Our starting design is an antibody Fv, a VH paired with a VL, and it sits on its target mostly through the heavy chain, with the first light-chain loop reaching in from the side. The target is a transcriptional regulator of the ArsR family, from Euryarchaeota. Everything here, structures and binding outcomes alike, comes from computation, and nothing has been measured. Residues are numbered sequentially along each chain.

Target sequence: MELKKLMENRLLGNPIRLAIMLYLLTRRRVLFKDLQNVLEITPGNLDSHLKSLEEYNYIKRGKILADRPRTAIEITENGVQELVRYMEMLKETLGMSTKI

Starting design: VH: QVQLVQSGGEVKKPGASVKVSCKASGYNIDEDPTSWVRQAPGQGLEWMGWIDPVFDKTNYEQKFQGRVTMTTDTSTGTAYMELRSLTSDDTAVYYCARINLRGSPVSGGGALDVWGQGTTVTVSS VL: DIQLTQSPDSLAVSLGERATINCKSSQSLLHSPLKKNYLAWYQQKPGQPPKLLIYWASTRESGVPDRFSGSGSGTDFTLTISSLQAEDVAVYYCQQAYSSTATFGGGTKVDIK

Predicted starting complex, target first:
């Protein structure tokens, strides 16, 4: 059952975490502040979701030490694979799997 | 405008070391990985390795393992490649290049979209 | 390790004629999830650094003339210069951007016939 398989991904089933991953898919590496501004959520809320994604190796976090410290967020290859897999399951549910 | 400007050419004796600098302007060297590529006279391009300062990670081609060190200096926006124990086979033009990460899913993967002008290193016996 | 084989090693083409350069990879460069081929093409003129022409096998870098096009998928790739100009005399390299190591082809020298 495709619906049951879709529900099994609790990490990407969260709308904020899905949005984070979709934003990263085309950009690969972004600043924490840019992501916070796009999503319009608190830093603490964003940090909590990033910790969940990082725990499962969907993203990793790095430091940019130029003029002042900033946090970079990068999608991993595992994150790309799992996001695409999730999106394909959504497309199949909607009857869109015949498009490539 | 985005540029990479390298240090000037050098003449070295066998057994010495060389350290080539690569200064970024128009972007921050600390945001994207930097690749190092060399080209011996009349030869093709040979990848040496890359450095990603965001994650403090380097990846060196096997033949250079143990002889090469790649670093960055955040205060000056400069990447460095040091090659030790030089032989005449190391005579080449050395390039730095920015790895374009956008759309690439693999750490250190991607095309090299900005290149330095090259630094000629001559190792004479 | 991924090996790239370019052919021919050199070619001479009359001004305004088509030049075709091939690159074969020992492994597929198609990233299945993203459906992108991680192959790039570079132009290197005498005394200059390489310049990126094409990435993702077929996407032109900004500022690259329309006469340059890339095609192919998987293991077989082609760079085409549709109408050779004098300024296109150079050595052309393919590069795999698929793995965390960068592998270059041996180069193809293009001259005016």
């Amino acid at each position: 059952m495709e619906l049951k398989k879709l529900m099994e991904n609790r990490l990407l089933g969260n709308p904020i975490r899905l949005a984070i991953m979709l934003y990263l898919l085309t950009r690969r590496r972004v600043l924490f502040k840019d992501l916070q501004n796009v999503l319009e959520i608190t830093p603490g809320n964003l940090d909590s979701h990033l910790k969940s994604l990082e725990e499962y190796n969907y993203i990793k976090r790095g430091k940019i030490l130029a003029d002042r410290p900033r946090t970079a967020i990068e999608i991993t290859e595992n994150g790309v694979q799992e996001l695409v897999r999730y999106m394909e399951m959504l497309k199949e549910t909607l009857g869109m799997s015949t498009k490539i | 405008q985005v540029q990479l400007v390298q240090s000037g050419g050098e003449v070295k004796k066998p057994g010495a070391s060389v350290k080539v600098s690569c200064k970024a302007s128009g972007y921050n060297i600390d945001e994207d990985p930097t690749s190092w590529v060399r080209q011996a006279p009349g030869q093709g391009l040979e990848w040496m390795g890359w450095i990603d300062p965001v994650f403090d990670k380097t990846n060196y081609e096997q033949k250079f393992q143990g002889r090469v060190t790649m670093t960055t200096d955040t205060s000056t926006g400069t990447a460095y490649m040091e090659l030790r124990s030089l032989t005449s086979d190391d005579t080449a033009v050395y390039y730095c290049a920015r790895i374009n990460l956008r759309g690439s899913p693999v750490s250190g993967g991607g095309a090299l979209d900005v290149w330095g002008q090259g630094t000629t290193v001559t190792v004479s016996s | 390790d991924i090996q790239l084989t370019q052919s021919p090693d050199s070619l001479a083409v009359s001004l305004g004629e088509r030049a075709t350069i091939n690159c074969k990879s020992s492994q597929s460069l198609l990233h299945s999830p993203l459906k992108k081929n991680y192959l790039a093409w570079y132009q290197q003129k005498p005394g200059q650094p390489p310049k990126l022409l094409i990435y993702w096998a077929s996407t032109r870098e900004s500022g690259v003339p329309d006469r340059f096009s890339g095609s192919g998928s998987g293991t077989d790739f082609t760079l085409t210069i549709s109408s050779l100009q004098a300024e296109d005399v150079a050595v052309y390299y393919c590069q795999q951007a698929y793995s965390s190591t960068a592998t270059f082809g041996g180069g193809t020298k293009v001259d005016i016939k």

The modelled contact surface on the target is rich in arginine and lysine: R27, R28 and R29 on one stretch, K60 to K63 on a nearby strand. Among those charges sit greasy patches, L25, I64, L65, V80 and V84, and two acids, E74 and E77. In VH, D52 forms a salt bridge with target R29, V54 and F55 pack around R29 and G62, and E31 reaches R29, I64 and R70. L101 lies on R28 and R29, and the backbones of S104 and V106 hydrogen-bond to R28. In VL, H31 hydrogen-bonds to E77, while P33 and L34 rest on V84, V80 and L25. This is our first baseline, and each round changes the best design so far.

The opening round makes two VH mutations, F55Y+G109R. Binding affinity following F55Y+G109R turns out much lower, by prediction, so the baseline stays. F55, in CDR-H2, packs on target R29, K60, R61, G62 and E74, whereas the model cannot settle on a position for Y55. G109, in CDR-H3, has no steady contact, and R109 is no better placed. Perhaps the added hydroxyl disturbs a well-packed ring, but an arginine arrives in the same step, so we can't assign the blame.

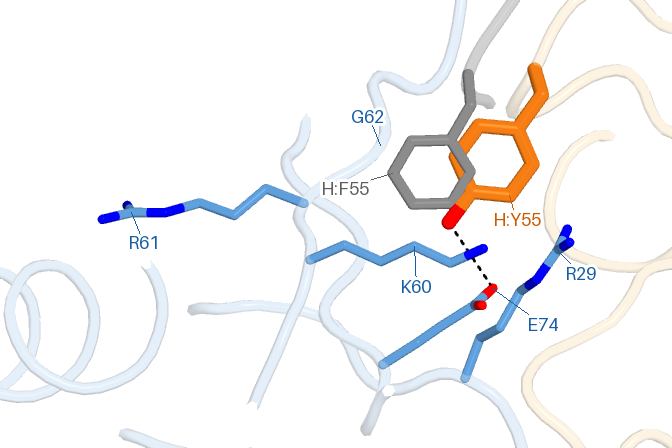
VH F55Y, with the old side chain in gray, the new one in orange and target residues R29, K60, R61, G62 and E74 in blue. Dashes in these pictures mark polar contacts in a single prediction; only those that persist from model to model count as bonds in the text.

Next comes VH V106S, in CDR-H3. So, the V106S variant versus the running best: the variant is predicted to bind tighter, and it becomes the new baseline. V106 gives a backbone hydrogen bond to target R28; S106 only grazes that residue. Elsewhere, VH R102 now packs on target R27. On paper we trade one contact for another, so the contacts alone don't explain the gain. A small polar residue may simply suit this charged neighborhood better than a greasy one.

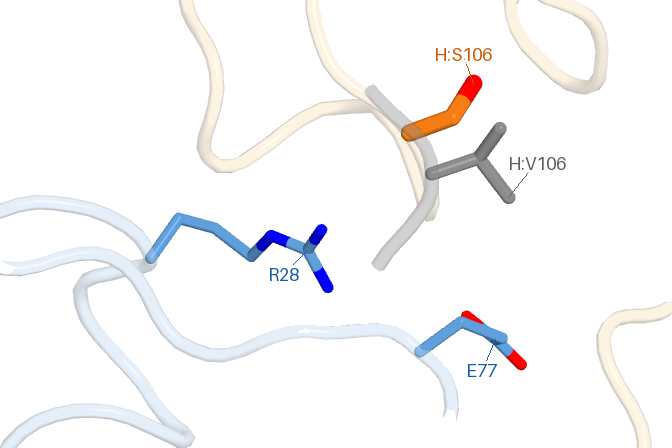
VH V106S, with target residues R28 and E77.

Now two CDR-H1 mutations together, VH D30A+D32Y. Mutant: D30A+D32Y; predicted classification: affinity-enhancing. Both are carried forward. D30 lies lightly against target I64 and A66, and A30 touches I64 and L65 just as lightly. Position 32 brushes R29 before and after. Nearby, VH E31 loses its salt bridge with R70, while T74 and R102 gain hydrogen bonds to the backbones of L65 and T26. One plausible reason is that alanine sits more comfortably than a charged aspartate beside greasy residues, though the pair doesn't tell us which mutation matters.

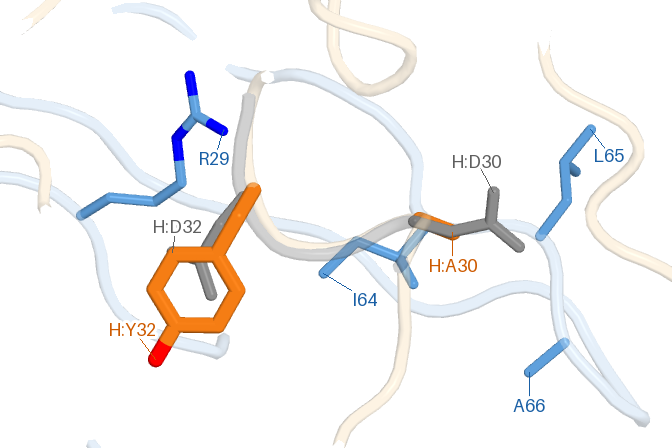
VH D30A and D32Y, with target residues R29, I64, L65 and A66.

Back to CDR-H3, with VH L101E+S106T. Once L101E+S106T is in the sequence, affinity is expected to be lower, so we keep the baseline. L101 packs on target R28 and R29. E101 forms salt bridges with both, yet it also comes close to E74, another acid. T106 regains a backbone hydrogen bond to R28. Meanwhile VH V54 loses its packing on R29 and its backbone pairing with K63, and T74 comes off L65. The new salt bridges seem not to repay those losses, perhaps partly because E101 and E74 repel each other.

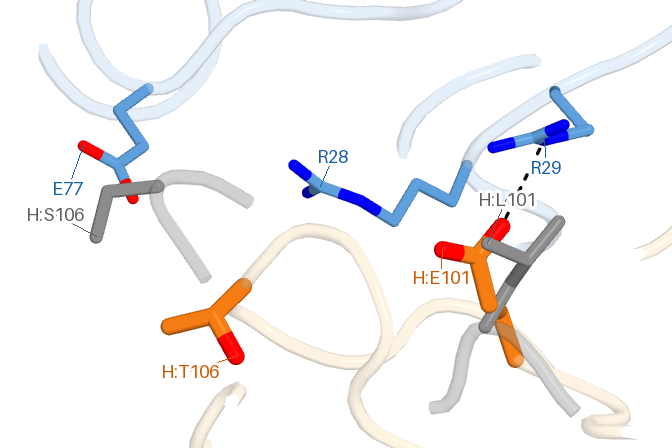
VH L101E and S106T, with target residues R28, R29 and E77.

The following round is a single mutation, VH P33S, in CDR-H1. Scored P33S. Predicted verdict: loss. The baseline holds. P33 has only a slight touch on target R29, and S33 has no steady contact at all. VH R102 also drops its hydrogen bond to the backbone of T26. That is little contact to lose, so the structure only partly accounts for the result. Serine is more flexible than proline, and a looser loop may be part of the cost.

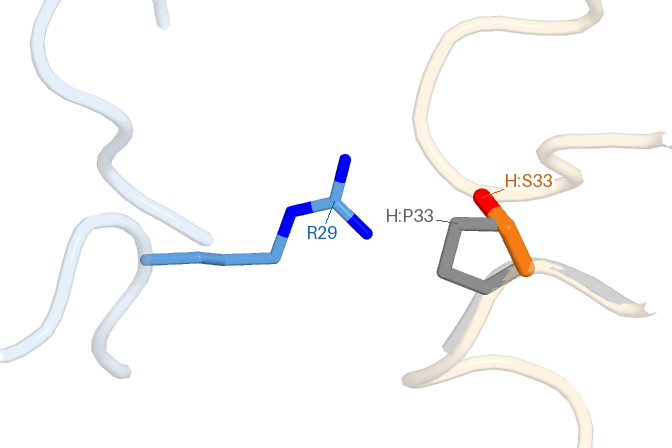
VH P33S, with target residue R29.

Two neighbors in CDR-H3 change next, VH R102E+G103L. Predicted binding affinity following R102E+G103L turns out higher, and both mutations join the baseline. R102 hydrogen-bonds to the backbone of target T26; E102 gives that up and packs on R27 instead. G103 skims R28, while L103 has no steady contact. VL L34 also lets go of L25. A likely reason is charge: an acid suits a run of arginines better than another arginine does. Still, the mutations arrive together, so L103 may contribute in a way the contacts don't show.

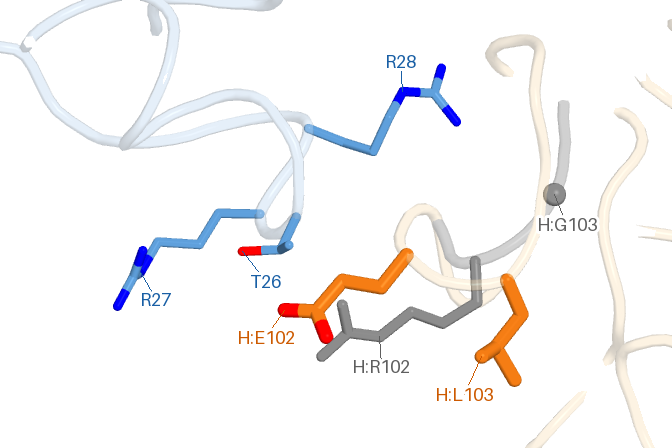
VH R102E and G103L, with target residues T26, R27 and R28.

With that baseline, we try VH S104R+S106T. So, the S104R+S106T variant versus the running best: the variant is predicted to bind weaker, and the baseline stands. S104 offers a backbone hydrogen bond to target R28. R104 loses it and points its positive charge toward R29. T106, by contrast, gains a lot, packing on R28, I75, T76 and E77 and hydrogen-bonding to E77. L101 loses its backbone bond to R28. Like charges at R104 and R29 are the natural suspect, and T106's new contacts don't make up the difference.

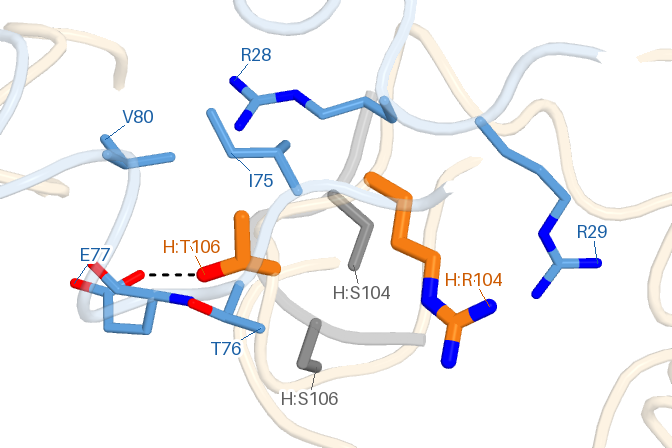
VH S104R and S106T, with target residues R28, R29, I75, T76, E77 and V80.

One residue along is VH P105E. Mutant: P105E; predicted classification: affinity-reducing. We return to the baseline. P105 lies lightly against target R28 and E77. E105 makes a backbone hydrogen bond to R28, but its side chain sits near E77, and VL L34 regains L25. Despite two gained contacts, the prediction goes down, and repulsion between the two glutamates is a reasonable explanation.

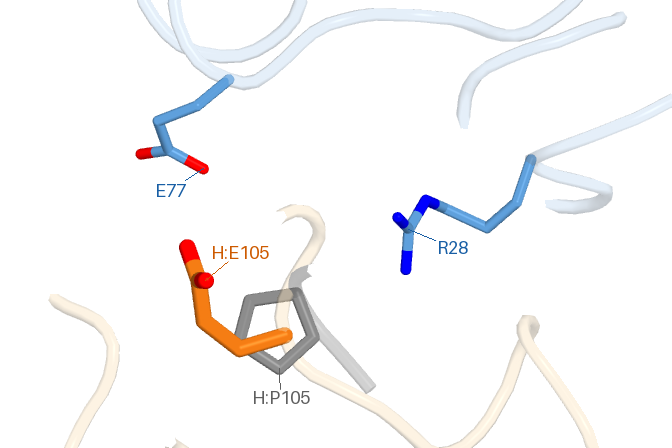
VH P105E, with target residues R28 and E77.

Now VH L101W, on its own. Once L101W is in the sequence, affinity is predicted to be much lower, so L101 stays. In the baseline, L101 packs on target R29 and its backbone hydrogen-bonds to R28. W101 packs on both arginines but loses the backbone bond. Around it, VH S107 gains hydrogen bonds to K60 and E74, while T74 loses its bond to L65 and E102 comes off R27. Tryptophan is far bulkier than leucine, and the rearrangement around it suggests that it doesn't fit without disturbing its neighbors.

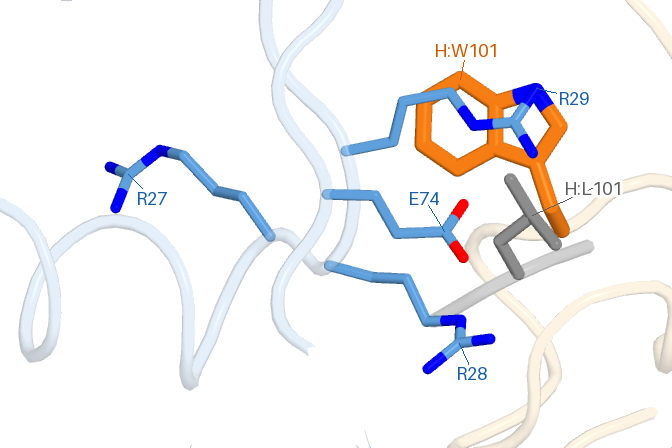
VH L101W, with target residues R27, R28, R29 and E74.

The next pair is VH E31I+S104N. Scored E31I+S104N. Expected verdict: loss. The baseline is unchanged. E31, in CDR-H1, packs on target I64 and gives a backbone hydrogen bond to R29. I31 keeps the backbone bond but, greasy as it is, loses the packing on I64. N104 keeps the backbone bond to R28 that S104 had, and VH T74 no longer packs on L65. Removing a negative charge beside R29 may hurt, but the pair can't separate the two mutations.

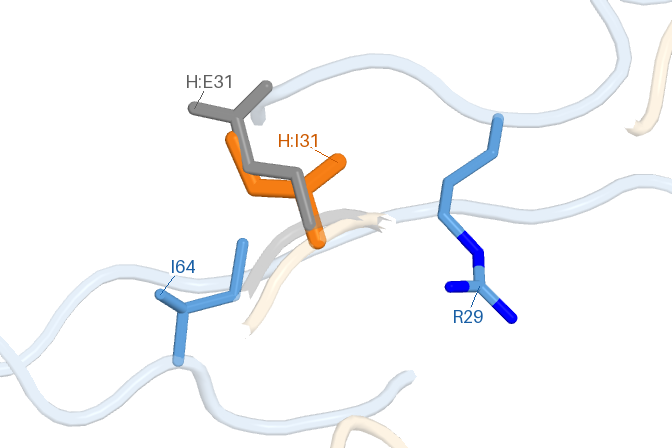
VH E31I, with target residues R29 and I64.

In CDR-H2, we take VH D52N alone. Predicted binding affinity following D52N turns out much lower, and D52 is kept. D52 forms a salt bridge with target R29, though it also sits near E74, another acid. N52 has no steady contact with the target, and VH E102 loses its packing on R27. Asparagine is close to aspartate in size but carries no charge, so the lost salt bridge is the likeliest reason.

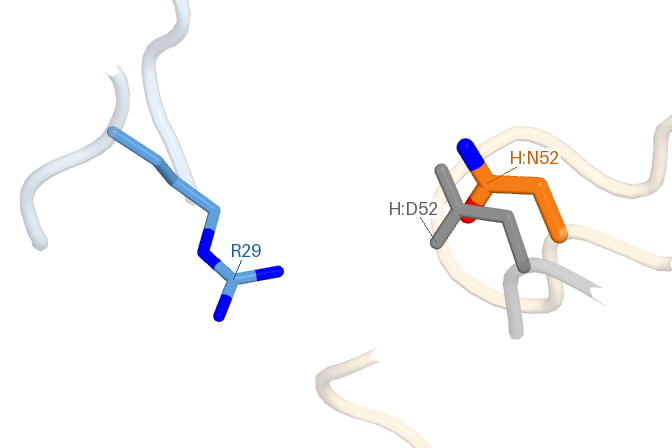
VH D52N, with target residue R29.

Two positions along is VH V54Q. So, the V54Q variant versus the running best: the variant is predicted to bind far weaker, and V54 remains. V54 packs on target R29 and G62, with a backbone-to-backbone hydrogen bond to K63. Q54 keeps that bond and the R29 packing, and adds A72, including a hydrogen bond to its backbone. VH D56 even picks up a salt bridge with K63. But E31 shifts from I64 to L31, and T74 loses L65 altogether. The new polar contacts don't pay for the change, perhaps because a greasy side chain suits this spot better.

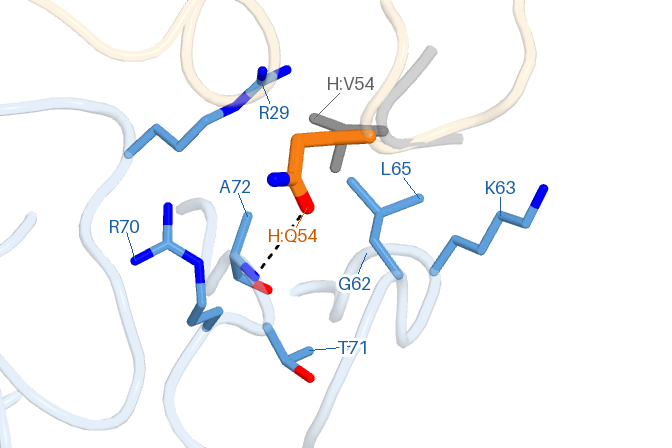
VH V54Q, with target residues R29, G62, K63, L65, R70, T71 and A72.

At the edge of the interface, we try VH Y32R+S107N. Mutant: Y32R+S107N; predicted classification: affinity-neutral. With no gain, the baseline carries on. Y32 and R32 both skim target R29. S107, in CDR-H3, brushes R28, and N107 brushes R28 and K60. Light contacts give way to light contacts, which fits the flat result, although two opposing effects could also cancel.

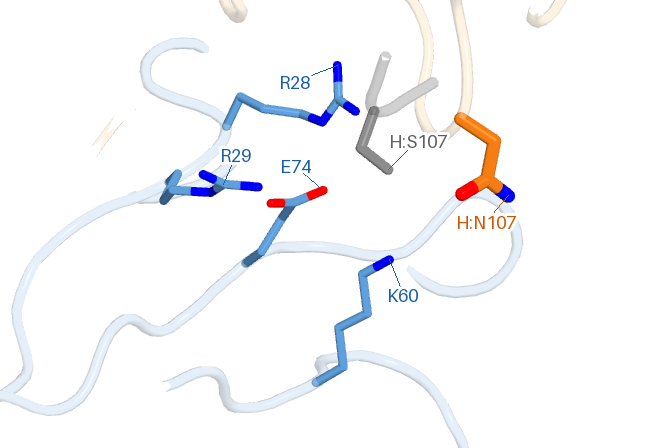
VH S107N, with target residues R28, R29, K60 and E74.

Position 52 returns, with VH D52E+S107T. Once D52E+S107T is in the sequence, affinity is expected to be lower, and the baseline stays. E52 keeps the salt bridge with target R29 and moves out of E74's way, and T107 packs on E77. Yet VH T74 loses its hydrogen bond to L65, and E102 comes off R27. Glutamate has the right charge but a longer side chain, which may unsettle the surroundings. T107 could share the blame.

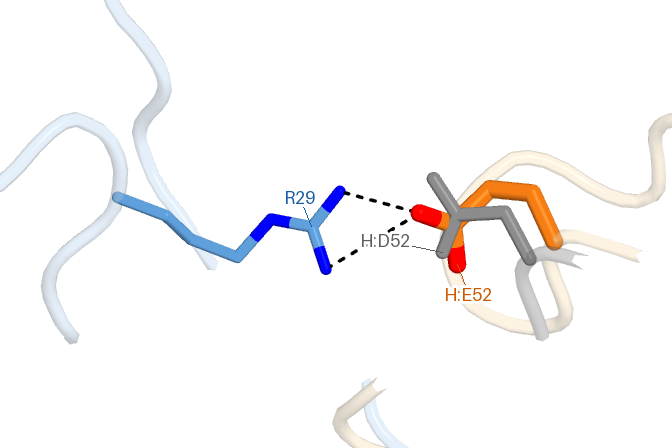
VH D52E, with target residue R29.

Then VH A30G+S106T. Scored A30G+S106T. Predicted verdict: neutral. Again the baseline is kept. A30 touches target I64 and L65 lightly, and G30 touches only I64. T106 packs on R28, I75, T76 and E77 and hydrogen-bonds to E77, while L101 loses its backbone bond to R28. VL L34 regains L25. The gains at T106 may be offset by the loss at L101, but the pair leaves that open.

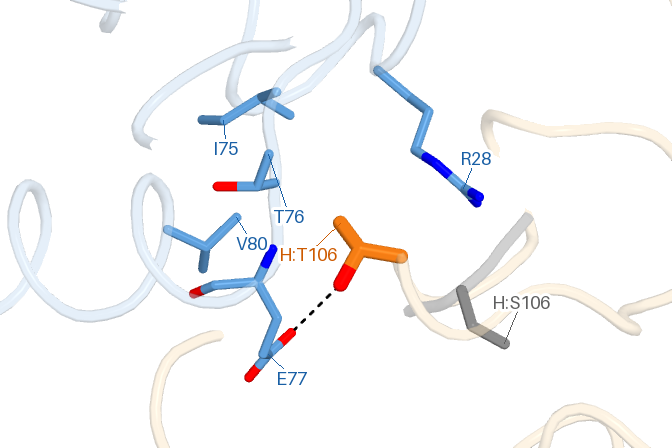
VH S106T, with target residues R28, I75, T76, E77 and V80.

Finally, VH P53F+L101I. Predicted binding affinity following P53F+L101I turns out lower, so the baseline survives. P53, in CDR-H2, just reaches target K63, and F53 just reaches K63 and L65. I101 keeps everything L101 has and adds packing on R28, while VH V54 gains I64. Nothing visible is lost, so the contacts don't explain this result.

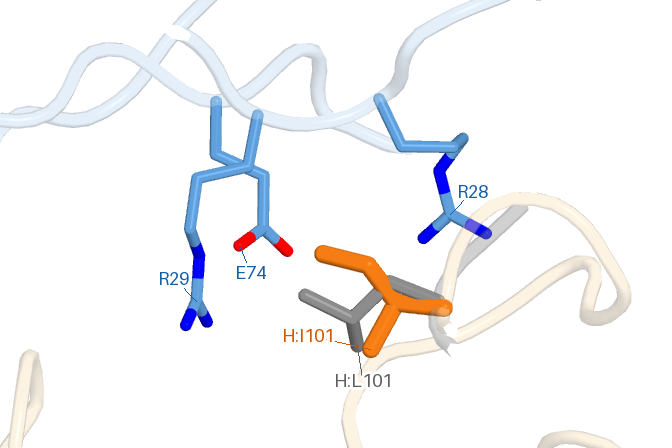
VH L101I, with target residues R28, R29 and E74.

The best design, then, carries five VH mutations, D30A, D32Y, R102E, G103L and V106S, and is predicted to bind far better than the start.

Final design: VH: QVQLVQSGGEVKKPGASVKVSCKASGYNIAEYPTSWVRQAPGQGLEWMGWIDPVFDKTNYEQKFQGRVTMTTDTSTGTAYMELRSLTSDDTAVYYCARINLELSPSSGGGALDVWGQGTTVTVSS VL: DIQLTQSPDSLAVSLGERATINCKSSQSLLHSPLKKNYLAWYQQKPGQPPKLLIYWASTRESGVPDRFSGSGSGTDFTLTISSLQAEDVAVYYCQQAYSSTATFGGGTKVDIK

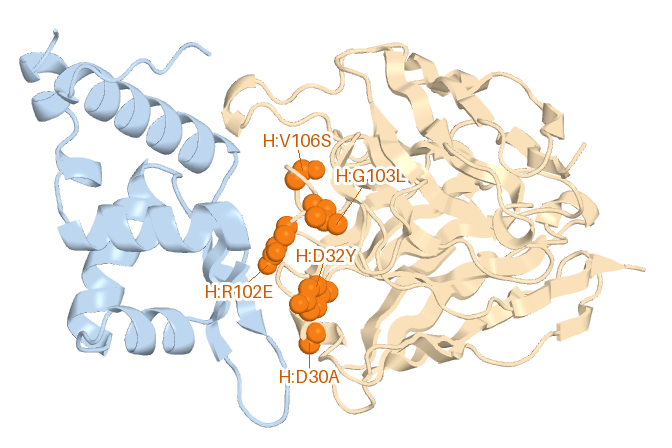
The whole final complex, with the target in pale blue, the binder in pale orange and the side chains that differ from the start as orange spheres.

So what does this target want from a binder? The predictions favor answering its arginines with well-placed acids. VH D52 is the clearest case: removing its charge costs a great deal, and a longer acid, tested alongside another mutation, doesn't match it. E102 facing R27 fits the same idea, though it came with L103. E31 probably belongs here too, but its only test was paired.

Between the charges, the target favors compact greasy side chains. V54 should stay small and nonpolar, since glutamine does badly there. L101 beats tryptophan outright, and glutamate and isoleucine both sit in losing pairs. F55 covers the most target residues of any side chain here, and its one replacement, also in a pair, does very badly.

Some positions call for restraint. S104 is best left alone on present evidence, as both its replacements come in losing pairs. P33 and P105 should stay proline, even though they touch little. Position 106 prefers serine to valine, with threonine unresolved, and positions 30 and 32 look tolerant once their aspartates are gone. The light chain was never varied, so its contacts with E77, V80, Q81 and V84 are worth keeping but remain untested.

What to avoid is an acid near E74 or E77 without a strong arginine partner, extra positive charge facing R29, and bulk at position 101. And don't simply count contacts: several variants gain them and are still predicted to bind worse.